# Substitutions in a nanobody designed against SixA

The target is SixA, a putative phosphohistidine phosphatase from Desulfovibrionaceae: MLIHLMQHGACLPKEVNPNQPLSPVGREQVEKSARAAAILGLRFQLVAASSKVRSIQTAEIMAGQTGYPVERIVVTDAVKAMAPTAETINFIREYEGLDSILITGHLPSLALLASAILSPGRHVEVRVENGGLMQLGLEPGKSAGTLNWALTPTQLTVLAGS

The starting binder is a nanobody, numbered sequentially along its chain: EVQLVESGGGLVQAGGSLRLSCAASGFTISNYAITWYRQAPGKEREWVAAIDGEGDGEYADSVKGRFTISRDNSKNTVYLQMNSLKPEDTAVYYCNVQFVYTLDEPYGYWGQGTQVTVSS

This is the structural model for those sequences.
């Protein structure tokens, strides 16, 4: 199974809007990242987001550009910022029959999840940025997954402008 | 080597303020949660506040509205601003980072702590 991890785009400060939706800059970056995903030919059988507005908005933009029905976005606490890594892995296992999934999530949970998949039992520092995109491979019955690629927001912007 | 070093503790009158610092080395704080705990003599270690990897703070009910957690990524440091201090805030304050969380055993690093004493 291909697992795509994306930190939500940059959001407004709480002082400006307590719901912290995507900022104009954050929305623009996620739009470029989603265009890059479409250019790469990415398709998802599941798109999951946390209950945070910024996470849902990021998932909606990614879904719209990759042909995923927005009404089918799954909202779950399993991908919130402080989600225990085991809870996130259990959520992913519920969908092991699928070929490709996307999670629009938060820190630290995305970085800890990537570390747990790539290096079970030994922490590795994984850099995750707002609007970046990472693809992991995890097969049923395997003790560890693979890193297929990781693209920064800057690299995704370059791809989108090609 | 991962290390956390607390500073900024001291003696203060009730109603006063202190700012604690948690300086991190051996890792980059911008992707991790940093948590403040405190322990008074003869009591169990108590969760006080946490800042997630995205800069959102959470607080225990006993400190909400008086304490503010923040970070400065350029200094690799987390702060705890403590206002309107009360004698019951007297404790050793520790910061903590966790890299792997399991239901059985959390793995993480602790600082040595900094003493806060609030006199009436």
């Amino acid at each position: 199974m291909l697992i795509h991890l994306m930190q939500h785009g940059a959001c407004l400060p709480k002082e400006v809007n307590p719901n912290q939706p995507l900022s104009p800059v954050g929305r623009e970056q996620v739009e470029k990242s989603a265009r890059a995903a479409a250019i790469l030919g990415l398709r998802f059988q599941l798109v999951a987001a946390s209950s945070k507005v910024r996470s849902i908005q990021t998932a909606e933009i990614m879904a719209g550009q990759t042909g995923y029905p927005v009404e089918r976005i799954v909202v779950t606490d399993a991908v919130k910022a402080m989600a225990p890594t085991a809870e996130t892995i259990n959520f992913i296992r519920e969908y092991e029959g699928l070929d490709s999934i996307l999670i629009t999530g938060h820190l630290p949970s995305l970085a800890l999840l990537a570390s747990a998949i790539l290096s079970p039992g030994r922490h590795v520092e994984v850099r995750v940025e707002n609007g970046g995109l990472m693809q992991l491979g995890l097969e049923p019955g395997k003790s560890a997954g693979t890193l297929n690629w990781a693209l920064t927001p800057t690299q995704l912007t370059v791809l989108a402008g090609s | 080597e991962v290390q956390l070093v607390e500073s900024g503790g001291g003696l203060v009158q009730a109603g006063g303020s202190l700012r604690l610092s948690c300086a991190a080395s051996g890792f980059t704080i911008s992707n991790y949660a940093i948590t403040w705990y405190r322990q008074a003599p003869g009591k169990e270690r108590e969760w006080v506040a946490a800042i997630d990897g995205e800069g959102d703070g959470e607080y225990a009910d006993s400190v909400k509205g008086r304490f503010t957690i923040s970070r400065d990524n350029s200094k690799n440091t987390v702060y705890l601003q403590m206002n309107s201090l009360k004698p019951e805030d007297t404790a050793v304050y520790y910061c903590n980072v966790q890299f792997v969380y399991t239901l059985d055993e959390p793995y993480g690093y602790w600082g040595q702590g900094t003493q806060v004493t609030v006199s009436s």

All structures here are computer-generated models, and every effect on binding is predicted from them rather than measured.

Trial 1. With Asp52→Glu + Gly57→Ser + Gln98→Ile + Phe99→Trp in the binder, predicted affinity falls sharply. Originally, Asp52 in CDR2 rests against target Ala81 and Met82, and Phe99 in CDR3 against target His123, while Gly57 and Gln98 only graze the surface. The variant cannot be placed reliably. Larger side chains may crowd the interface, but no single substitution can be blamed, and the starting sequence remains the working design.

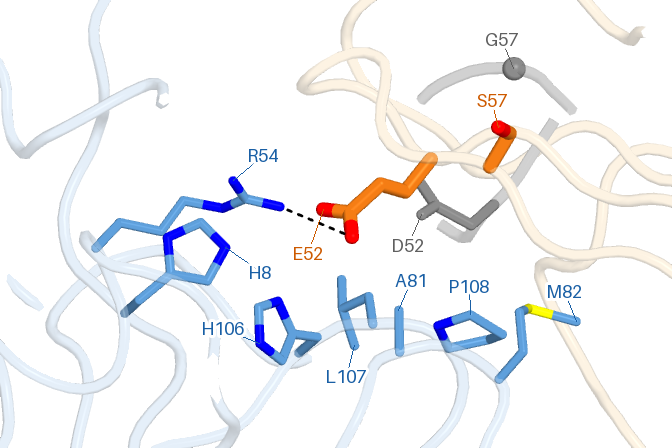
Asp52→Glu and Gly57→Ser near target Ala81, Met82 and Leu107, with old side chains in gray, new ones in orange and target residues in blue. Only one of the repeated predictions is pictured each time, with dashes for its possible hydrogen bonds; the text counts only contacts that most of the models share.

Trial 2. Gly53→Ala is expected to reduce affinity greatly. This CDR2 glycine forms a main-chain hydrogen bond with the backbone of target Leu107, and with alanine the binding mode becomes uncertain. Glycine allows close approaches and unusual backbone angles, so even a methyl group may be too much. Gly53 stays.

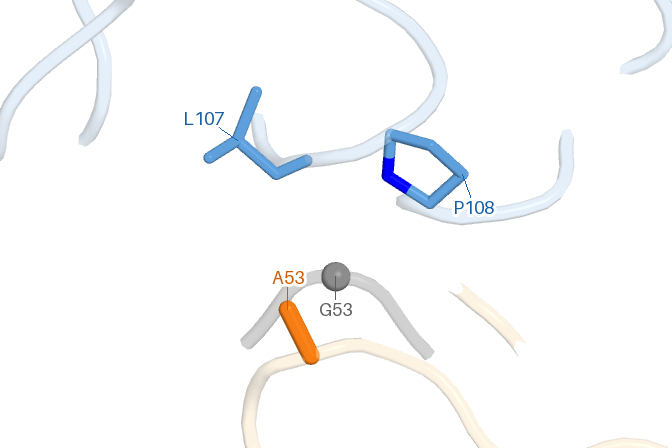
Gly53→Ala beside target Leu107 and Pro108.

Trial 3. Tyr101→Pro leaves predicted binding much reduced. In CDR3, the tyrosine lies against target Pro84, whereas the proline variant has no dependable placement. Proline removes the aromatic ring and restricts the backbone, which the loop in its present sequence may not accommodate. The substitution is dropped.

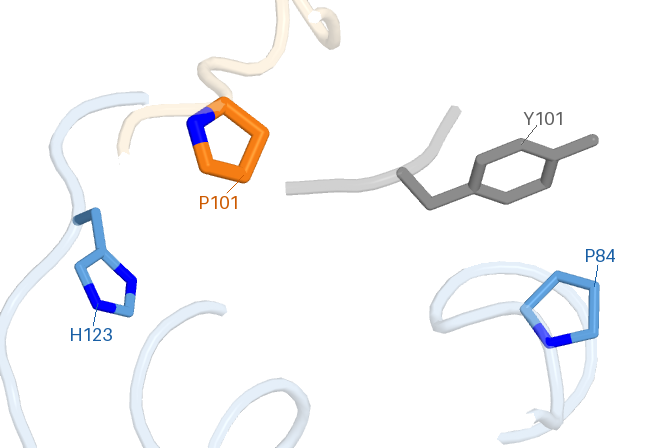
Tyr101→Pro, overlaid on the earlier design's pose, near target Pro84 and His123.

Trial 4. For Ser30→Gly + Ile34→Leu + Tyr101→Pro + Glu105→Tyr, predicted affinity drops steeply. In CDR1, Ser30 only brushes target Leu107 and Ile34 makes no lasting contact, nor does Glu105 in CDR3. Tyr101 is again removed from target Pro84, and the modelled complex is again uncertain. These companions do not rescue the proline, so the working design is unchanged.

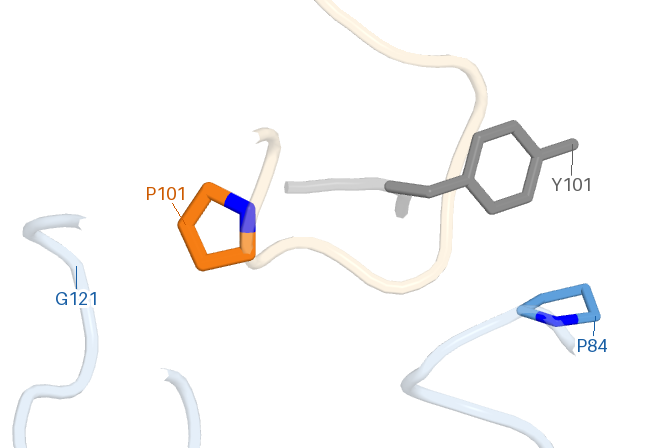
Tyr101→Pro, overlaid on the earlier design's pose, with target Pro84 and Gly121.

Trial 5. Val100→Thr + Tyr101→Pro + Thr102→Asp + Tyr107→Glu is expected to enhance affinity greatly. Pro101 gives up the tyrosine's contact, but previously idle CDR3 positions now engage. Thr100 meets target His123, Asp102 hydrogen-bonds to the backbone of target Thr85 and Ala86, and Glu107 to that of target His123. Carboxylates suit exposed backbone amides, such as those at the start of a helix. Proline's effect evidently depends on its neighbors, although the credit cannot be divided. All four substitutions enter the working design.

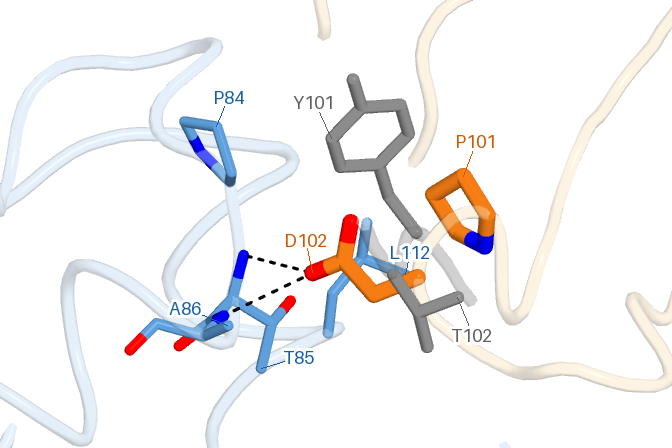
Tyr101→Pro and Thr102→Asp near target Pro84, Thr85 and Ala86.

Trial 6. Predicted binding is improved by Asn31→Ile + Glu105→Tyr. In CDR1, Ile31 trades asparagine's hydrogen bond to the backbone of target Val126 for packing against target Glu125, and binder Tyr32 gains a hydrogen bond to that glutamate. Tyr105 reaches target Pro120 and Gly121, where glutamate made no stable contact. Both new side chains can bury nonpolar surface, which may explain the gain, and both are carried forward.

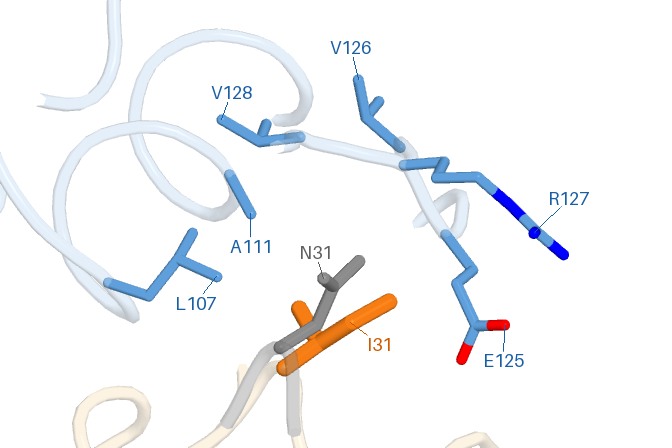
Asn31→Ile near target Leu107, Glu125 and Val126.

Trial 7. Ile31→Gly + Phe99→Leu brings a large fall in predicted affinity. Gly31 leaves target Glu125 and only skims target Leu107 and Pro108, while Leu99 makes glancing contact where phenylalanine sat against target His123. Binder Thr28 also loses its hydrogen bonds to Glu125, and binder Tyr32 its packing with target Leu112. The smaller residues probably leave this patch underfilled. Neither is kept.

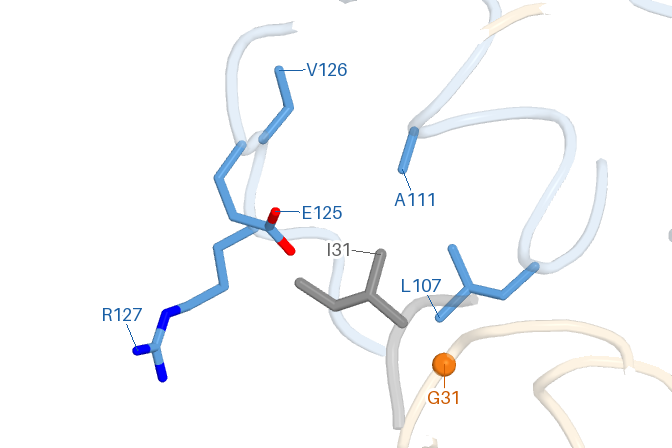
Ile31→Gly near target Leu107, Ala111 and Glu125.

Trial 8. With Tyr32→His + Gly53→Ala + Asp102→Ser + Tyr105→Glu, predicted binding is greatly reduced. His32 still hydrogen-bonds to target Glu125 but lacks tyrosine's reach to target Leu112 and His123. Ala53 touches target Leu107 and Pro108 at the expense of the backbone hydrogen bond. Ser102 no longer holds target Thr85 and Ala86, Glu105 disengages, and binder Thr28 lets go of Glu125. The losses are too widespread to assign, and the set is discarded.

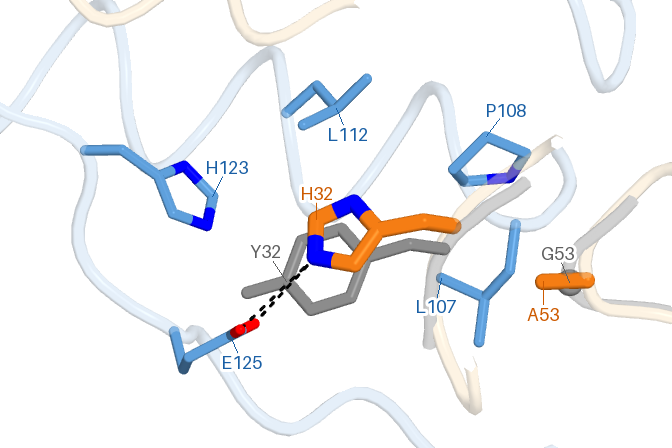
Tyr32→His and Gly53→Ala with target Leu107, Pro108, Leu112, His123 and Glu125.

Trial 9. Predicted affinity falls markedly with Ile31→Asn + Asp102→Ser. The restored asparagine lies against target Leu107 instead of Glu125, and binder Tyr32 loses its hydrogen bond to that glutamate. Serine, shorter and uncharged, does not reproduce aspartate's bonds to the backbone of target Thr85 and Ala86. Either change could be responsible, and the working design retains Ile31 and Asp102.

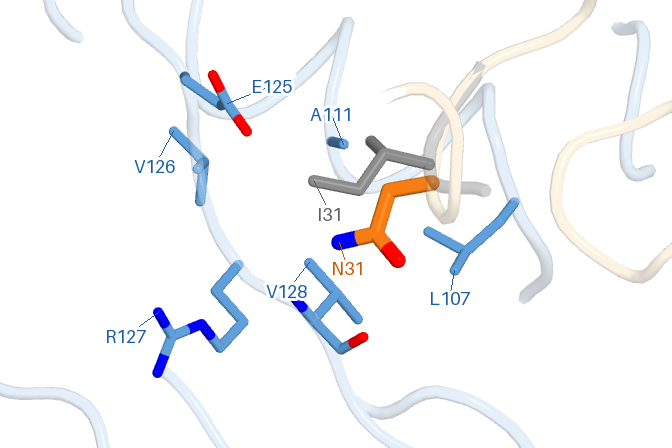
Ile31→Asn near target Leu107, Glu125 and Val126.

Trial 10. Ala33→Val is expected to reduce affinity substantially. Either residue at this CDR1 position sits against target Met82 and Pro108, so the damage appears elsewhere, in CDR2. Asp52 leaves Met82, Gly53 loses its backbone bond to target Leu107, and Asp56 its salt bridge to target Arg54. The branched valine plausibly acts as a wedge, holding the neighboring loop away. Alanine stays.

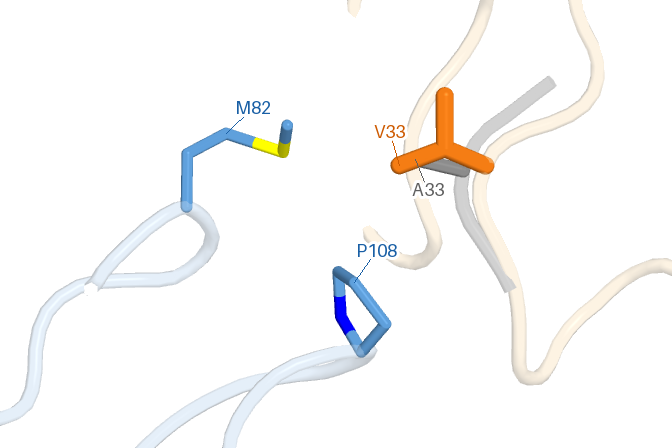
Ala33→Val beside target Met82 and Pro108.

Trial 11. Gly53→Gln + Tyr105→Lys lowers predicted affinity steeply. Glutamine puts a long side chain where glycine meets the backbone of target Leu107, and lysine replaces the ring lying on target Pro120 and Gly121. No trustworthy arrangement emerges. The result fits a lack of room at binder position 53, though the lysine may contribute. Both are set aside.

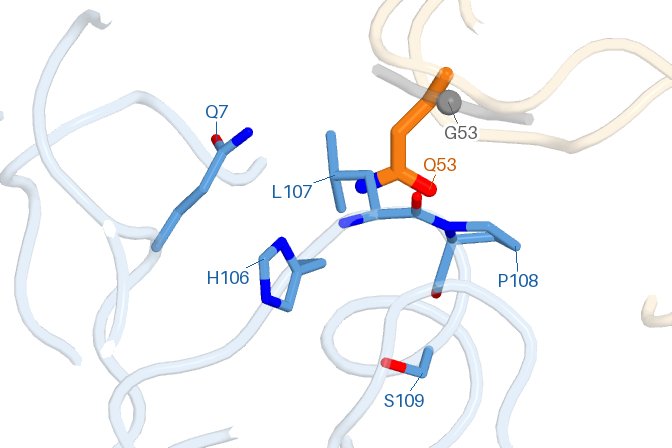
Gly53→Gln, overlaid on the earlier design's pose, near target His106, Leu107 and Pro108.

Trial 12. For Tyr32→His + Asp56→Ser, predicted binding is much reduced. His32 keeps hold of target Glu125 but not target Leu112 or His123. In CDR2, neutral Ser56 cannot replace aspartate's salt bridges to target Lys14 and Arg54. Binder Ile31 shifts from Glu125 to target Leu107, and binder Thr28 loses a hydrogen bond to Glu125. New contact between binder Thr100 and target Thr85 apparently does not compensate, and the pair is not adopted.

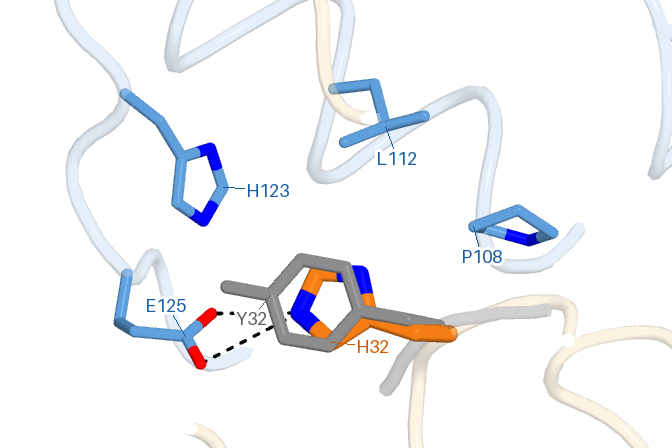
Tyr32→His near target Leu112, His123 and Glu125.

Trial 13. With Phe99→Tyr, predicted affinity falls. Both rings rest against target His123, so the contacts do not explain the difference. The added hydroxyl may be partly buried without a partner, but that is conjecture. The working design keeps phenylalanine.

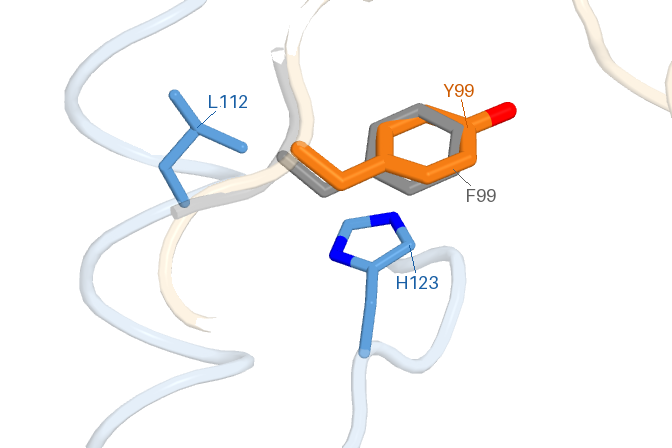
Phe99→Tyr beside target Leu112 and His123.

Trial 14. Asp52→Glu + Phe99→Asp + Asp102→Glu + Leu103→Val is expected to reduce affinity severely. The glutamates lengthen side chains fitted against target Met82 and the Thr85–Ala86 backbone, respectively. Asp99 puts a charge where a ring met target His123, and Val103 shortens a CDR3 leucine that covered target Thr85 and Ala86. The variant's position on the target is unresolved, so these remain possible causes only. None is retained.

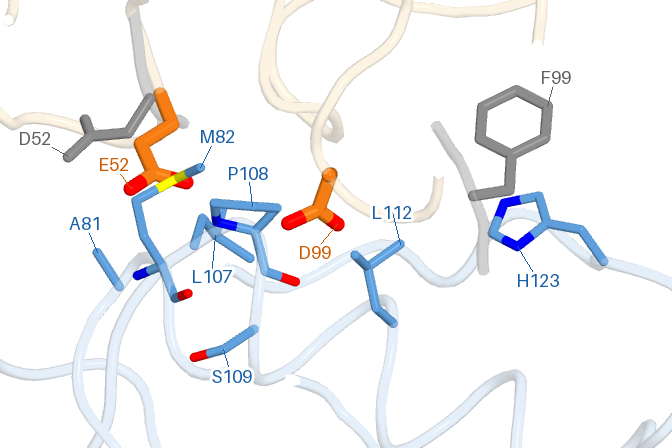
Asp52→Glu and Phe99→Asp, overlaid on the earlier design's pose, near target Ala81, Met82 and His123.

Trial 15. Predicted binding is strongly reduced by Ser30→Asp + Tyr32→Trp + Asp102→Tyr + Glu107→Asp. Trp32 still contacts target Leu112 and His123 but forms none of tyrosine's hydrogen bonds. Tyr102 and Asp107 lose their predecessors' bonds to the target backbone, and Asp30 does not engage. Binder Thr28 and Ile31 leave target Glu125. Fresh packing, including binder Ala50 and Glu58 against target Met82, seems a poor exchange for these polar anchors. The working design stands.

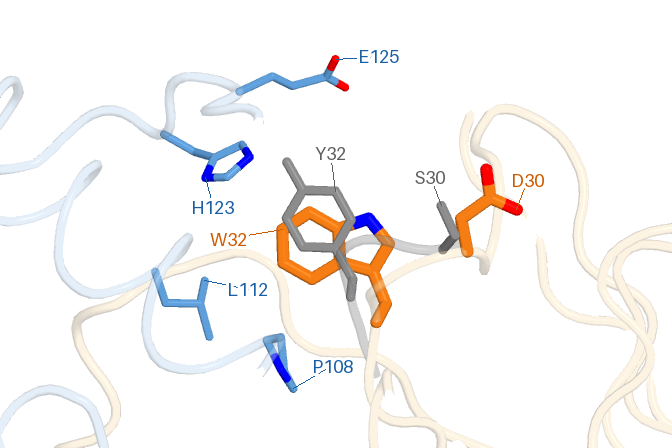
Tyr32→Trp and Ser30→Asp near target Leu112, His123 and Glu125.

Trial 16. With Gly108→Asn, predicted affinity rises. Neither residue at this CDR3 position has a sustained target contact. Elsewhere in the loop, however, Thr100 gains a hydrogen bond to target Thr85, and Pro101 settles against target Gly121 with a backbone hydrogen bond. Replacing a flexible glycine may favor a loop shape that fits better. Asn108 joins the working design.

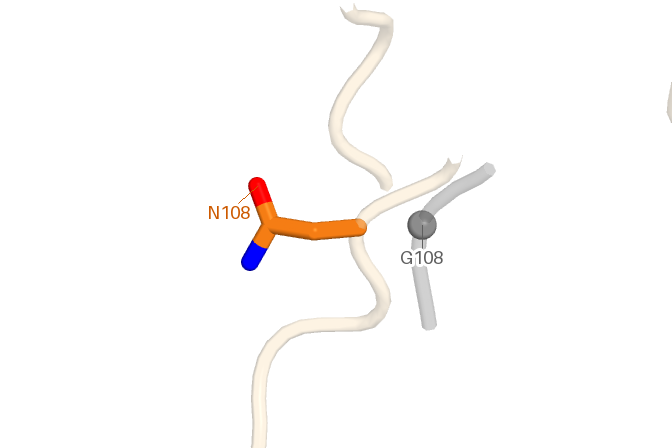
Gly108→Asn, with no target residue close enough to be drawn.

Trial 17. Tyr32→Leu produces a large drop in predicted affinity. Leucine preserves the nonpolar contact with target Leu112 but loses the packing and hydrogen bonds with target His123 and Glu125. Binder Pro101 also parts from His123. Together with the histidine and tryptophan variants, this suggests that the site needs both tyrosine's ring and its hydroxyl. Tyr32 remains.

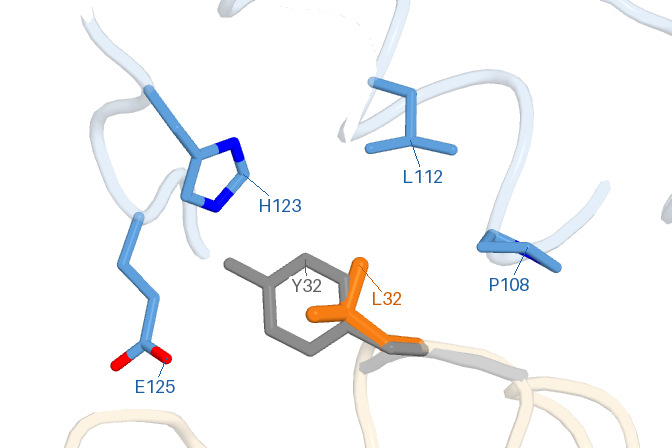
Tyr32→Leu near target Leu112, His123 and Glu125.

Trial 18. Asp52→Gly is expected to reduce affinity. Contact with target Ala81 and Met82 disappears, binder Gly53 loses its backbone bond to target Leu107, and binder Glu54 loses its hydrogen bond to target Gln7 and its packing against Leu107. Aspartate probably helps position the CDR2 turn as well as touching the target, and it is kept.

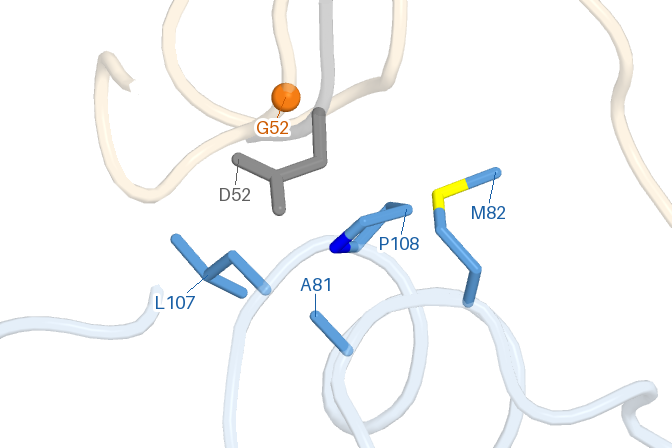
Asp52→Gly near target Ala81, Met82 and Leu107.

The best design overall comes from trial 16 and carries Asn31→Ile + Val100→Thr + Tyr101→Pro + Thr102→Asp + Glu105→Tyr + Tyr107→Glu + Gly108→Asn. Its interface is modelled with confidence, and its predicted binding is greatly improved over the start.

Its sequence is: EVQLVESGGGLVQAGGSLRLSCAASGFTISIYAITWYRQAPGKEREWVAAIDGEGDGEYADSVKGRFTISRDNSKNTVYLQMNSLKPEDTAVYYCNVQFTPDLDYPENYWGQGTQVTVSS

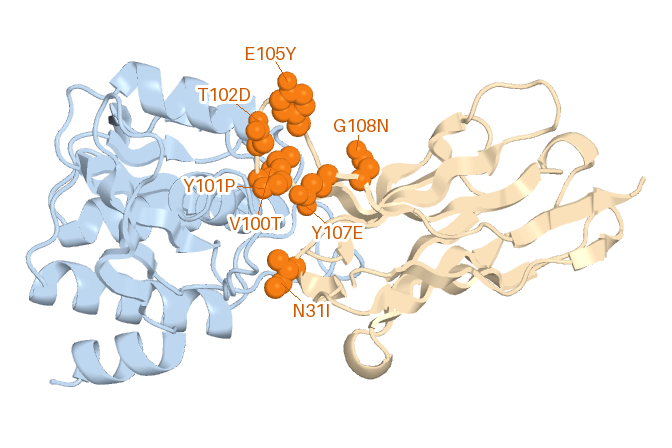
The whole final complex, with the target in pale blue, the binder in pale orange and side chains that differ from the start as orange spheres.

Against this target, the predictions favor a snug CDR2. Binder position 52 suits aspartate beside target Ala81 and Met82, and position 53 glycine against the Leu107 backbone. Binder Glu54, never varied, hydrogen-bonds to target Gln7, His8 and His106, and both it and binder Asp56 pair with target Arg54, which argues for acidic side chains here.

In CDR1, the models favor a small Ala33 against target Met82 and Pro108, and Tyr32 spanning target Leu112, His123 and Glu125. Binder Thr28 supplies hydrogen bonds to Glu125, and Ile31 nonpolar packing.

In CDR3, they favor Phe99 against target His123, polar Thr100 at target Thr85, Pro101 along target Gly121 to His123, and nonpolar Leu103 over target Thr85, Ala86 and Ile89. Binder Asn108 seems to help indirectly. Binder Asp102, Tyr105 and Glu107 arrived in favorable combinations, but their contacts are not prominent in the final model, so their individual roles are less certain.

The predictions disfavor extra bulk at binder positions 33 and 53, replacing Tyr32 or Phe99, stripping the side chain from Asp52, and introducing Pro101 without its accompanying loop changes.